# Fitting a nanobody to a mixed polar and nonpolar site on Q75QN6

A surface that mixes acidic side chains with histidines and nonpolar groups poses a chemical problem. Covering its nonpolar parts is favorable, but any polar group stripped of water along the way needs a new hydrogen-bond partner. The site considered here, on the protein with UniProt accession Q75QN6, spreads this mixture over helix, strands and loops.

Target sequence: KPSMIQENLFIGGGLAARSIYTLQHLGITHVLCLCANEIGQSDTQYPDLFEYQNFSITDDEDSNIESIFQEALDFIKHGEETGGKILVHCFEGRSRSATVVLAYLMLQKKLTLLEAWSKLRKVHRRAQPNDGFARILINLDKKCHG

The binder is a nanobody with three variable loops, CDR1, CDR2 and CDR3.

Starting sequence: EVQLLESGGGLVQPGGSLRLSCAASGFTFSSYWMHWVRQAPGKGPEWVSTISRNGGSTYYADSVKGRFTISRDNSKNTLYLQMNSLRAEDTAVYYCAKWGSSKRTYGEDYRGQGTLVTVSS

Predicted structure:
Amino acid sequence: KPSMIQENLFIGGGLAARSIYTLQHLGITHVLCLCANEIGQSDTQYPDLFEYQNFSITDDEDSNIESIFQEALDFIKHGEETGGKILVHCFEGRSRSATVVLAYLMLQKKLTLLEAWSKLRKVHRRAQPNDGFARILINLDKKCHG
Amino acid sequence: EVQLLESGGGLVQPGGSLRLSCAASGFTFSSYWMHWVRQAPGKGPEWVSTISRNGGSTYYADSVKGRFTISRDNSKNTLYLQMNSLRAEDTAVYYCAKWGSSKRTYGEDYRGQGTLVTVSS
């Protein structure tokens, strides 16, 4: 259920995050959760199996998802540098997780928004940032080109 | 206040062994994954090993796999690194670390002073 974006990076929803055997089989060691308040941490997180970074970002057009980009990218880098594999997930795997993955591809891998979008949609057709997040990503793309 | 105090470093011949310790205080040690990181002279930090909260999962860099063993004793708030079959390229300052609220992969505020391991023939 998780989609592989690159060797060490995966995207999914809450169902992927609960599929513990699958995550362990894929070698996932780190989980970045964008929907902590929605999923109930005690019943849906396994901190003895995975190292977590949790955020509570709502999937609303006016949510300030950009405020967590730096910490999220630092966590992804942490997972890569420890030889691990990272799952980035939100509740449905459509908007918040896609937005953070796109930001990562643009800021860390230096892709344009169009390149990052094409790469993500090839493996994860569910990806659909809400209109507010899309505007944030468009503005980010302009800053990176500018 | 979070404190991490590494010890056990020293001078050792190639092929020798050392056991590093990291005494932790100021946080709930058993609630955190712990990491060993080393920094050779003139190089950036290099991840060495990681252990889960209860010790059930351990991970190693390819360069040390089979030679190093990470462990922890949560009743003593202590992290360990058993280093066997040491090589010259293992020479570095070794730090224990936890992931924190820092913007860096290994938080500046959450690692110890380090312990020097010198492998020399």

Residues are numbered sequentially along each chain, not by an antibody scheme. All structures and outcomes are computed rather than measured, and reflect how a structure prediction model rates each variant's interface. Each step alters the working design, meaning the best variant so far. Initially this is the starting nanobody, which the model cannot place reliably on the target.

## Step 1: Asn54Lys and Thr105Gln

Asn54Lys in CDR2 and Thr105Gln in CDR3 together leave predicted binding essentially unchanged. Both lengthen a polar side chain, and lysine adds a positive charge. The binder's position is uncertain before and after, so there are no contacts to interpret. Neither change is kept.

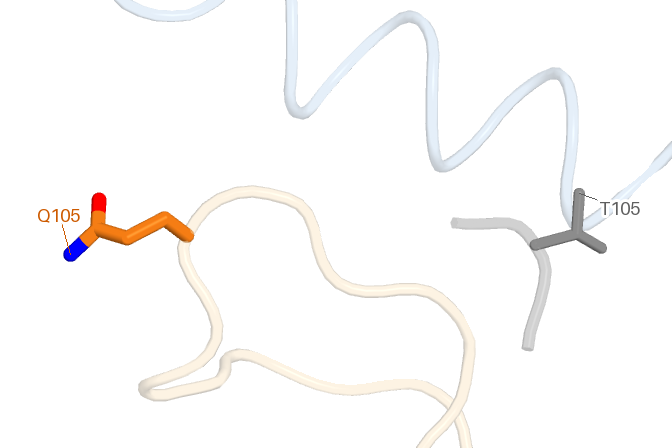
Thr105Gln, with the old binder overlaid on the new pose, the old side chain gray and the new one orange; target residues, blue in the close-ups, are too distant to appear here. Throughout, dashed lines are the polar contacts of just the one model drawn; the discussion ignores those that don't recur across predictions.

## Step 2: Arg53Thr and Asn54Gly

With Arg53Thr and Asn54Gly, both in CDR2, the modelled interaction gets much stronger. The previously unsettled binder now sits against a target loop. Its Thr53 rests on target Pro47 and hydrogen-bonds to target Asp48 through both side chain and backbone, while the backbone of Gly54 also bonds to Asp48.

Small residues plausibly let CDR2 approach closely, and glycine permits backbone angles that could help it curl around the aspartate. Because the changes arrive together, neither can take the credit alone. Both enter the working design.

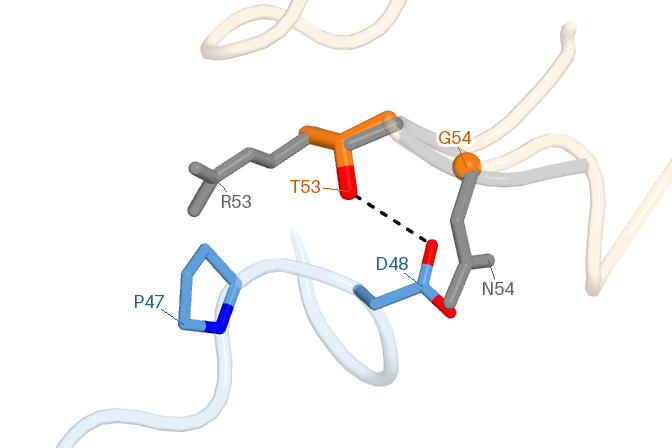
Arg53Thr and Asn54Gly beside target Pro47 and Asp48.

## Step 3: Trp33Tyr and Gly54Asn

Combining Trp33Tyr in CDR1 with Gly54Asn in CDR2 is predicted to be very harmful. In the working design, Trp33 lies against target Leu49, Phe50 and Glu51 and hydrogen-bonds to the backbone of target Pro47, while Gly54 bonds to target Asp48. The variant has no dependable placement. Tyrosine may not span the same surface, or asparagine may disturb the CDR2 turn, but this step cannot separate the two. Both are dropped.

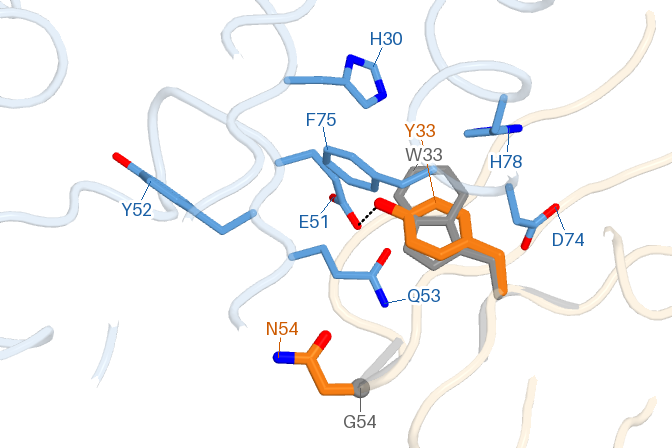
Trp33Tyr and Gly54Asn, with the old binder overlaid on the new pose, near target residues including Glu51, Phe75 and His78.

## Step 4: His35Ser

The CDR1 variant His35Ser ranks far lower than the working design. Binder His35 hydrogen-bonds to target Glu51 and touches target His78, linking a strand to the helix. With serine, the model no longer settles on a complex. Serine can also form hydrogen bonds, but it is probably too short to bridge these partners. His35 stays.

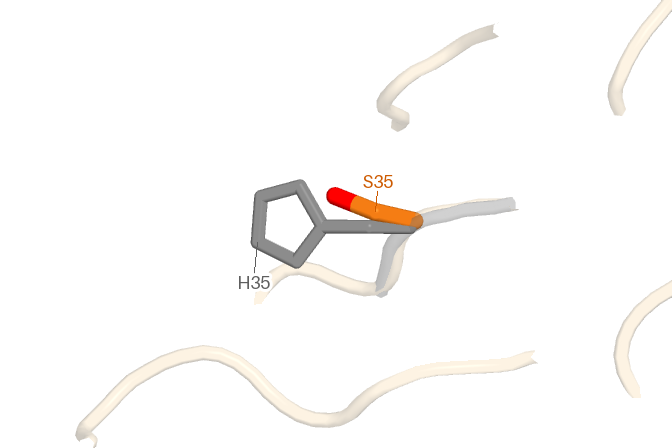
His35Ser, with the old binder overlaid on the new pose and no target residue near enough to draw.

## Step 5: Ser52Thr and Gly54Asn

Predicted binding is sharply reduced by the CDR2 pair Ser52Thr and Gly54Asn. Beforehand, binder Ser52 sits against target Asp48 and hydrogen-bonds to it, alongside the bond from the Gly54 backbone. Afterwards, the binder's placement is uncertain. Both changes add bulk around the same aspartate, so crowding is plausible, although either could be responsible. The pair is discarded.

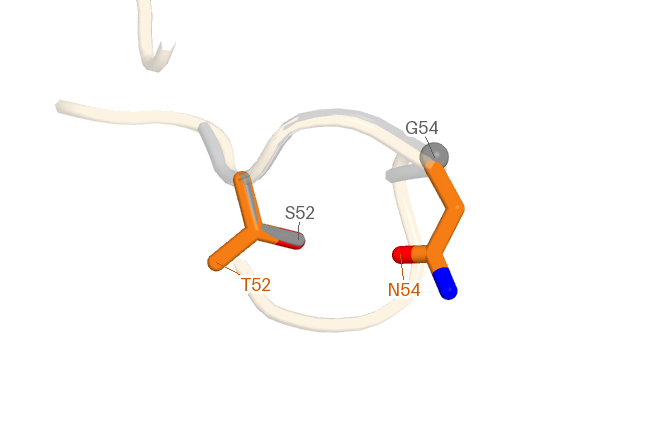
Ser52Thr and Gly54Asn, with the old binder superimposed on the new pose and no target residue within drawing range.

## Step 6: Trp99Thr

Trp99Thr, in CDR3, is predicted to be strongly deleterious. Binder Trp99 lies across Asp74, Phe75 and His78 of the target helix and hydrogen-bonds to target Gln53. The threonine variant yields no reliable complex, probably because this small side chain has neither the broad face nor the reach of the indole ring. Trp99 is retained.

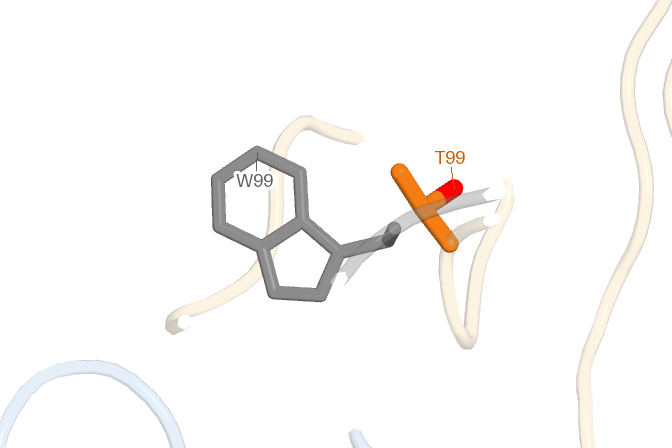
Trp99Thr, with the old binder overlaid on the new pose and no target residue close enough to show.

## Step 7: Gly54Asn and Trp99Met

When Gly54Asn in CDR2 accompanies Trp99Met in CDR3, the modelled interaction gets much weaker. The old residues engage separate parts of the target, the Asp48 loop and the helix, and the new ones cannot be placed with confidence. Methionine is nonpolar but lacks tryptophan's flat ring and NH donor. Its effect is entangled with that of Asn54, however. Neither change is carried forward.

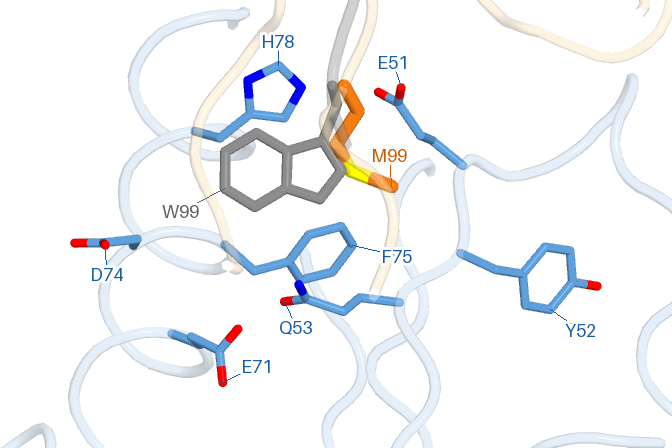
Trp99Met among target residues including Gln53, Asp74, Phe75 and His78.

## Step 8: His35Tyr

His35Tyr, in CDR1, is predicted to be highly beneficial. Like histidine, binder Tyr35 hydrogen-bonds to target Glu51 and touches target His78. It also adds a hydrogen bond to His78 and presses against target Glu51 and Thr82.

The order of serine, histidine and tyrosine suggests that this position rewards a ring that fills the space and carries a polar tip far enough to meet its partners. Tyr35 joins the working design.

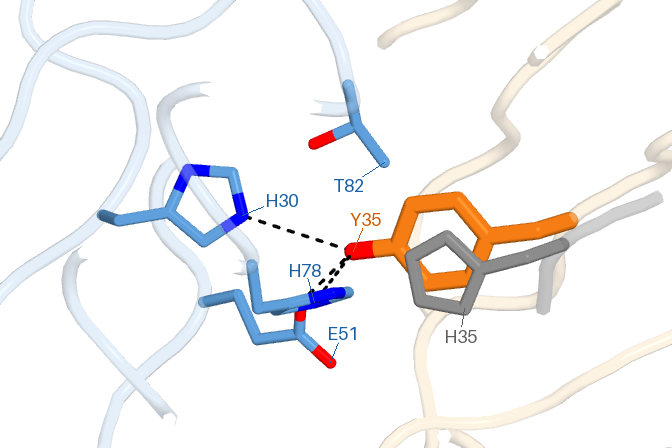
His35Tyr with target His30, Glu51, His78 and Thr82.

## Step 9: Glu108Ile

The CDR3 change Glu108Ile is predicted to be neutral. Binder Glu108 has no consistent partner on the target, whereas isoleucine touches target His78. Elsewhere, binder Lys103 gains contact with target Gln70 and Asp74, including a salt bridge to the latter. These additions look favorable, so the contacts do not explain the lack of improvement. The working design keeps Glu108.

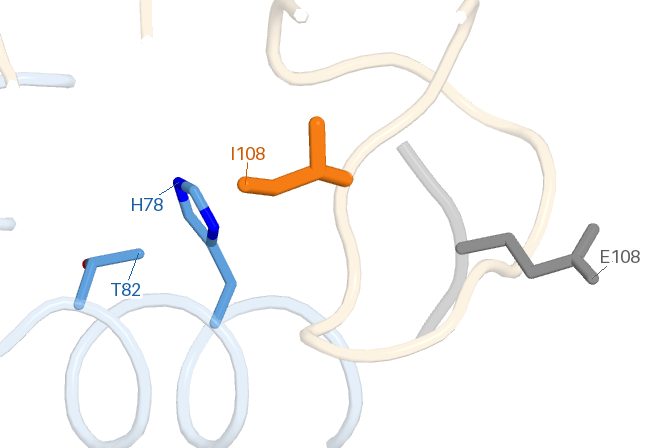
Glu108Ile near target His78 and Thr82, with the old binder overlaid on the new pose.

## Step 10: Trp99Lys

Trp99Lys in CDR3 ranks far lower. Tryptophan's contacts with the target helix and its bond to target Gln53 give way to an uncertain placement. Lysine might seem a good match for nearby target Asp74, but a flexible, charged chain apparently cannot replace a broad aromatic surface. The change is not kept.

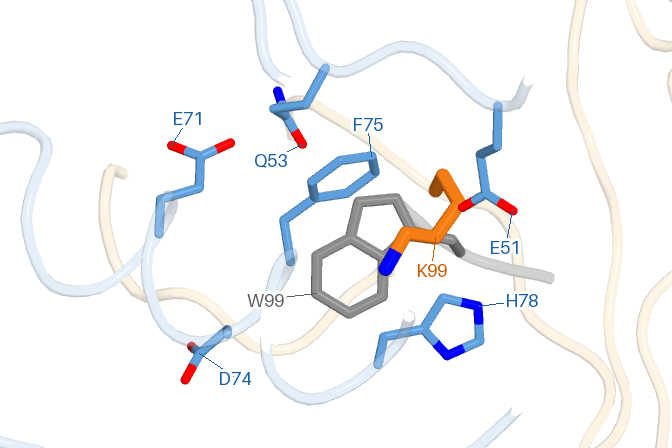
Trp99Lys with target residues including Gln53, Asp74, Phe75 and His78.

## Step 11: Glu108Met

With Glu108Met in CDR3, predicted binding is improved. Where glutamate makes no lasting contact, methionine leans on target His78. Isoleucine reaches the same residue without benefit, so that contact alone is not the explanation. Methionine's flexible, unbranched chain may fit the histidine ring more comfortably. Met108 becomes part of the working design.

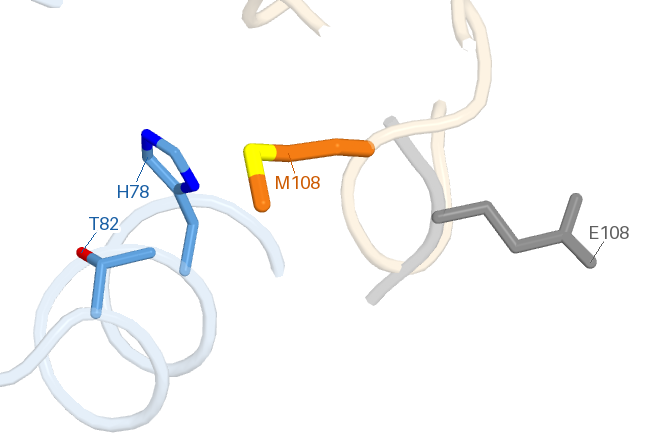
Glu108Met beside target His78 and Thr82.

## Step 12: Ser57Trp

Ser57Trp, in CDR2, is predicted to be harmless but brings no clear gain. Binder Ser57 hydrogen-bonds to the backbone of target Asp48, whereas tryptophan lies against target Asp48 and Leu49. Binder Tyr106 also gains contact with target Glu71.

In exchange, binder Ser52 loses its bond to the Asp48 backbone, binder Gly55 loses its bond to Asp48, and binder Thr53 no longer rests on target Pro47. The gains and losses may roughly cancel. Ser57 stays.

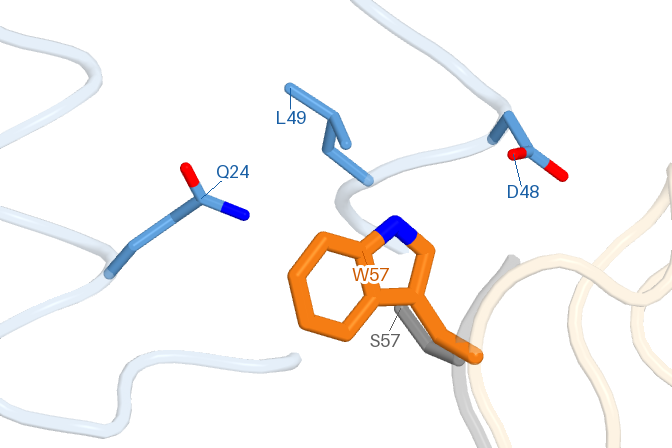
Ser57Trp with target Gln24, Asp48 and Leu49.

## Step 13: Trp33Lys

The modelled interaction gets far weaker with Trp33Lys in CDR1. In the working design, Trp33 covers target Thr29, Leu49, Phe50 and Glu51 and bonds to the backbone of target Pro47. The lysine variant has no trustworthy position. This isolated change suggests that the large ring matters more than a possible charge pairing with Glu51. Trp33 is retained.

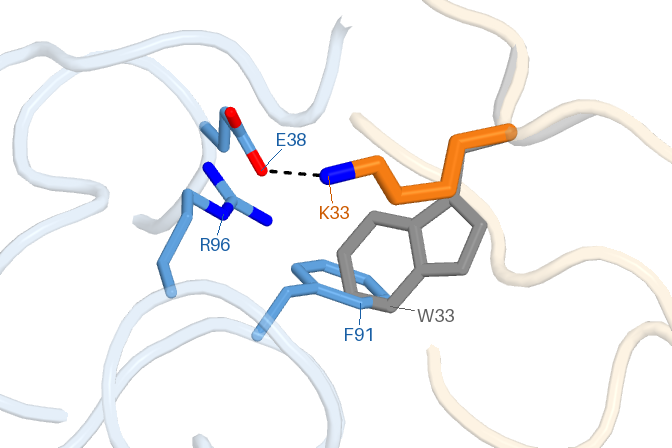
Trp33Lys, with the old binder overlaid on the new pose, near target Glu38, Phe91 and Arg96.

## Step 14: Trp99Lys

Trp99Lys, now made with Met108 present in CDR3, is again predicted to be very harmful. Without the indole against target Asp74, Phe75 and His78 and its bond to target Gln53, the model finds no convincing complex. Methionine's contact with His78 apparently cannot compensate, and the working design stands.

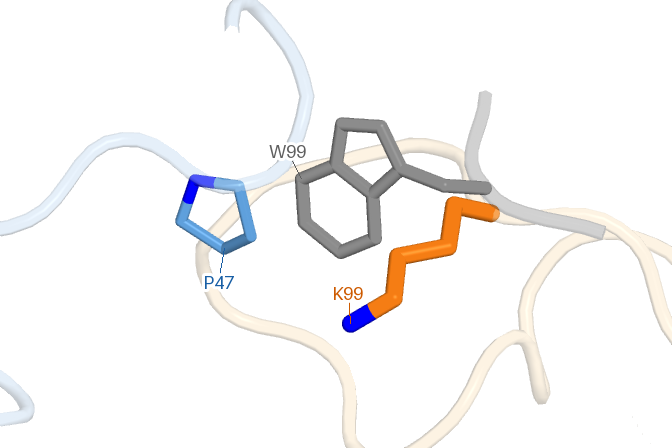
Trp99Lys, with the old binder overlaid on the new pose, near target Pro47.

## The best design and what this target wants

The best design overall comes from step 11. It carries His35Tyr, Arg53Thr, Asn54Gly and Glu108Met, ranks far higher than the start, and has a confidently predicted interface.

Final sequence: EVQLLESGGGLVQPGGSLRLSCAASGFTFSSYWMYWVRQAPGKGPEWVSTISTGGGSTYYADSVKGRFTISRDNSKNTLYLQMNSLRAEDTAVYYCAKWGSSKRTYGMDYRGQGTLVTVSS

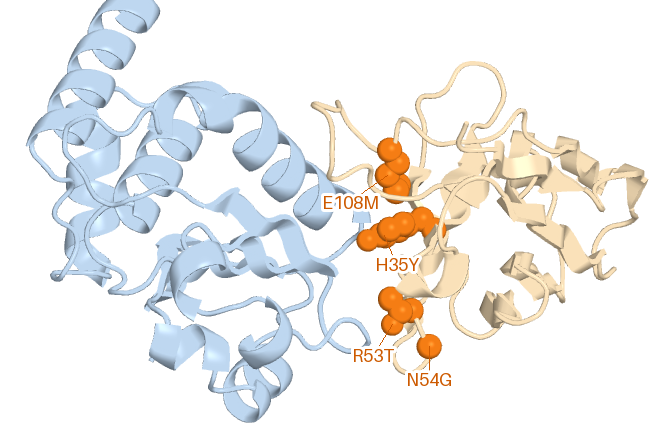
The whole final complex, with the target pale blue, the binder pale orange and the side chains that differ from the start as orange spheres.

The predictions favor aromatic side chains that can also hydrogen-bond at binder positions 33, 35 and 99. Trp33 covers the target around Leu49 and Phe50, Tyr35 bonds to target His30, Glu51 and His78, and Trp99 lies on the helix while reaching target Gln53. Methionine is preferred at binder position 108, against target His78. Binder Tyr59 touches target Thr29, and framework Trp47 meets target Thr82 and Gly83, though neither is tested.

Around target Asp48, the predictions favor a compact CDR2 of serine, threonine and glycine at positions 52 to 57, offering hydroxyl and backbone hydrogen bonds. Tryptophan is tolerated at 57 without benefit. Every variant that restores Asn54 ranks far lower, although it always carries another change too.

The predictions argue against shrinking binder residues 35 or 99, and against trading Trp33 or Trp99 for lysine. Despite the site's acidic residues, they favor close-fitting rings and well-placed neutral hydrogen-bond donors over added positive charge at these positions.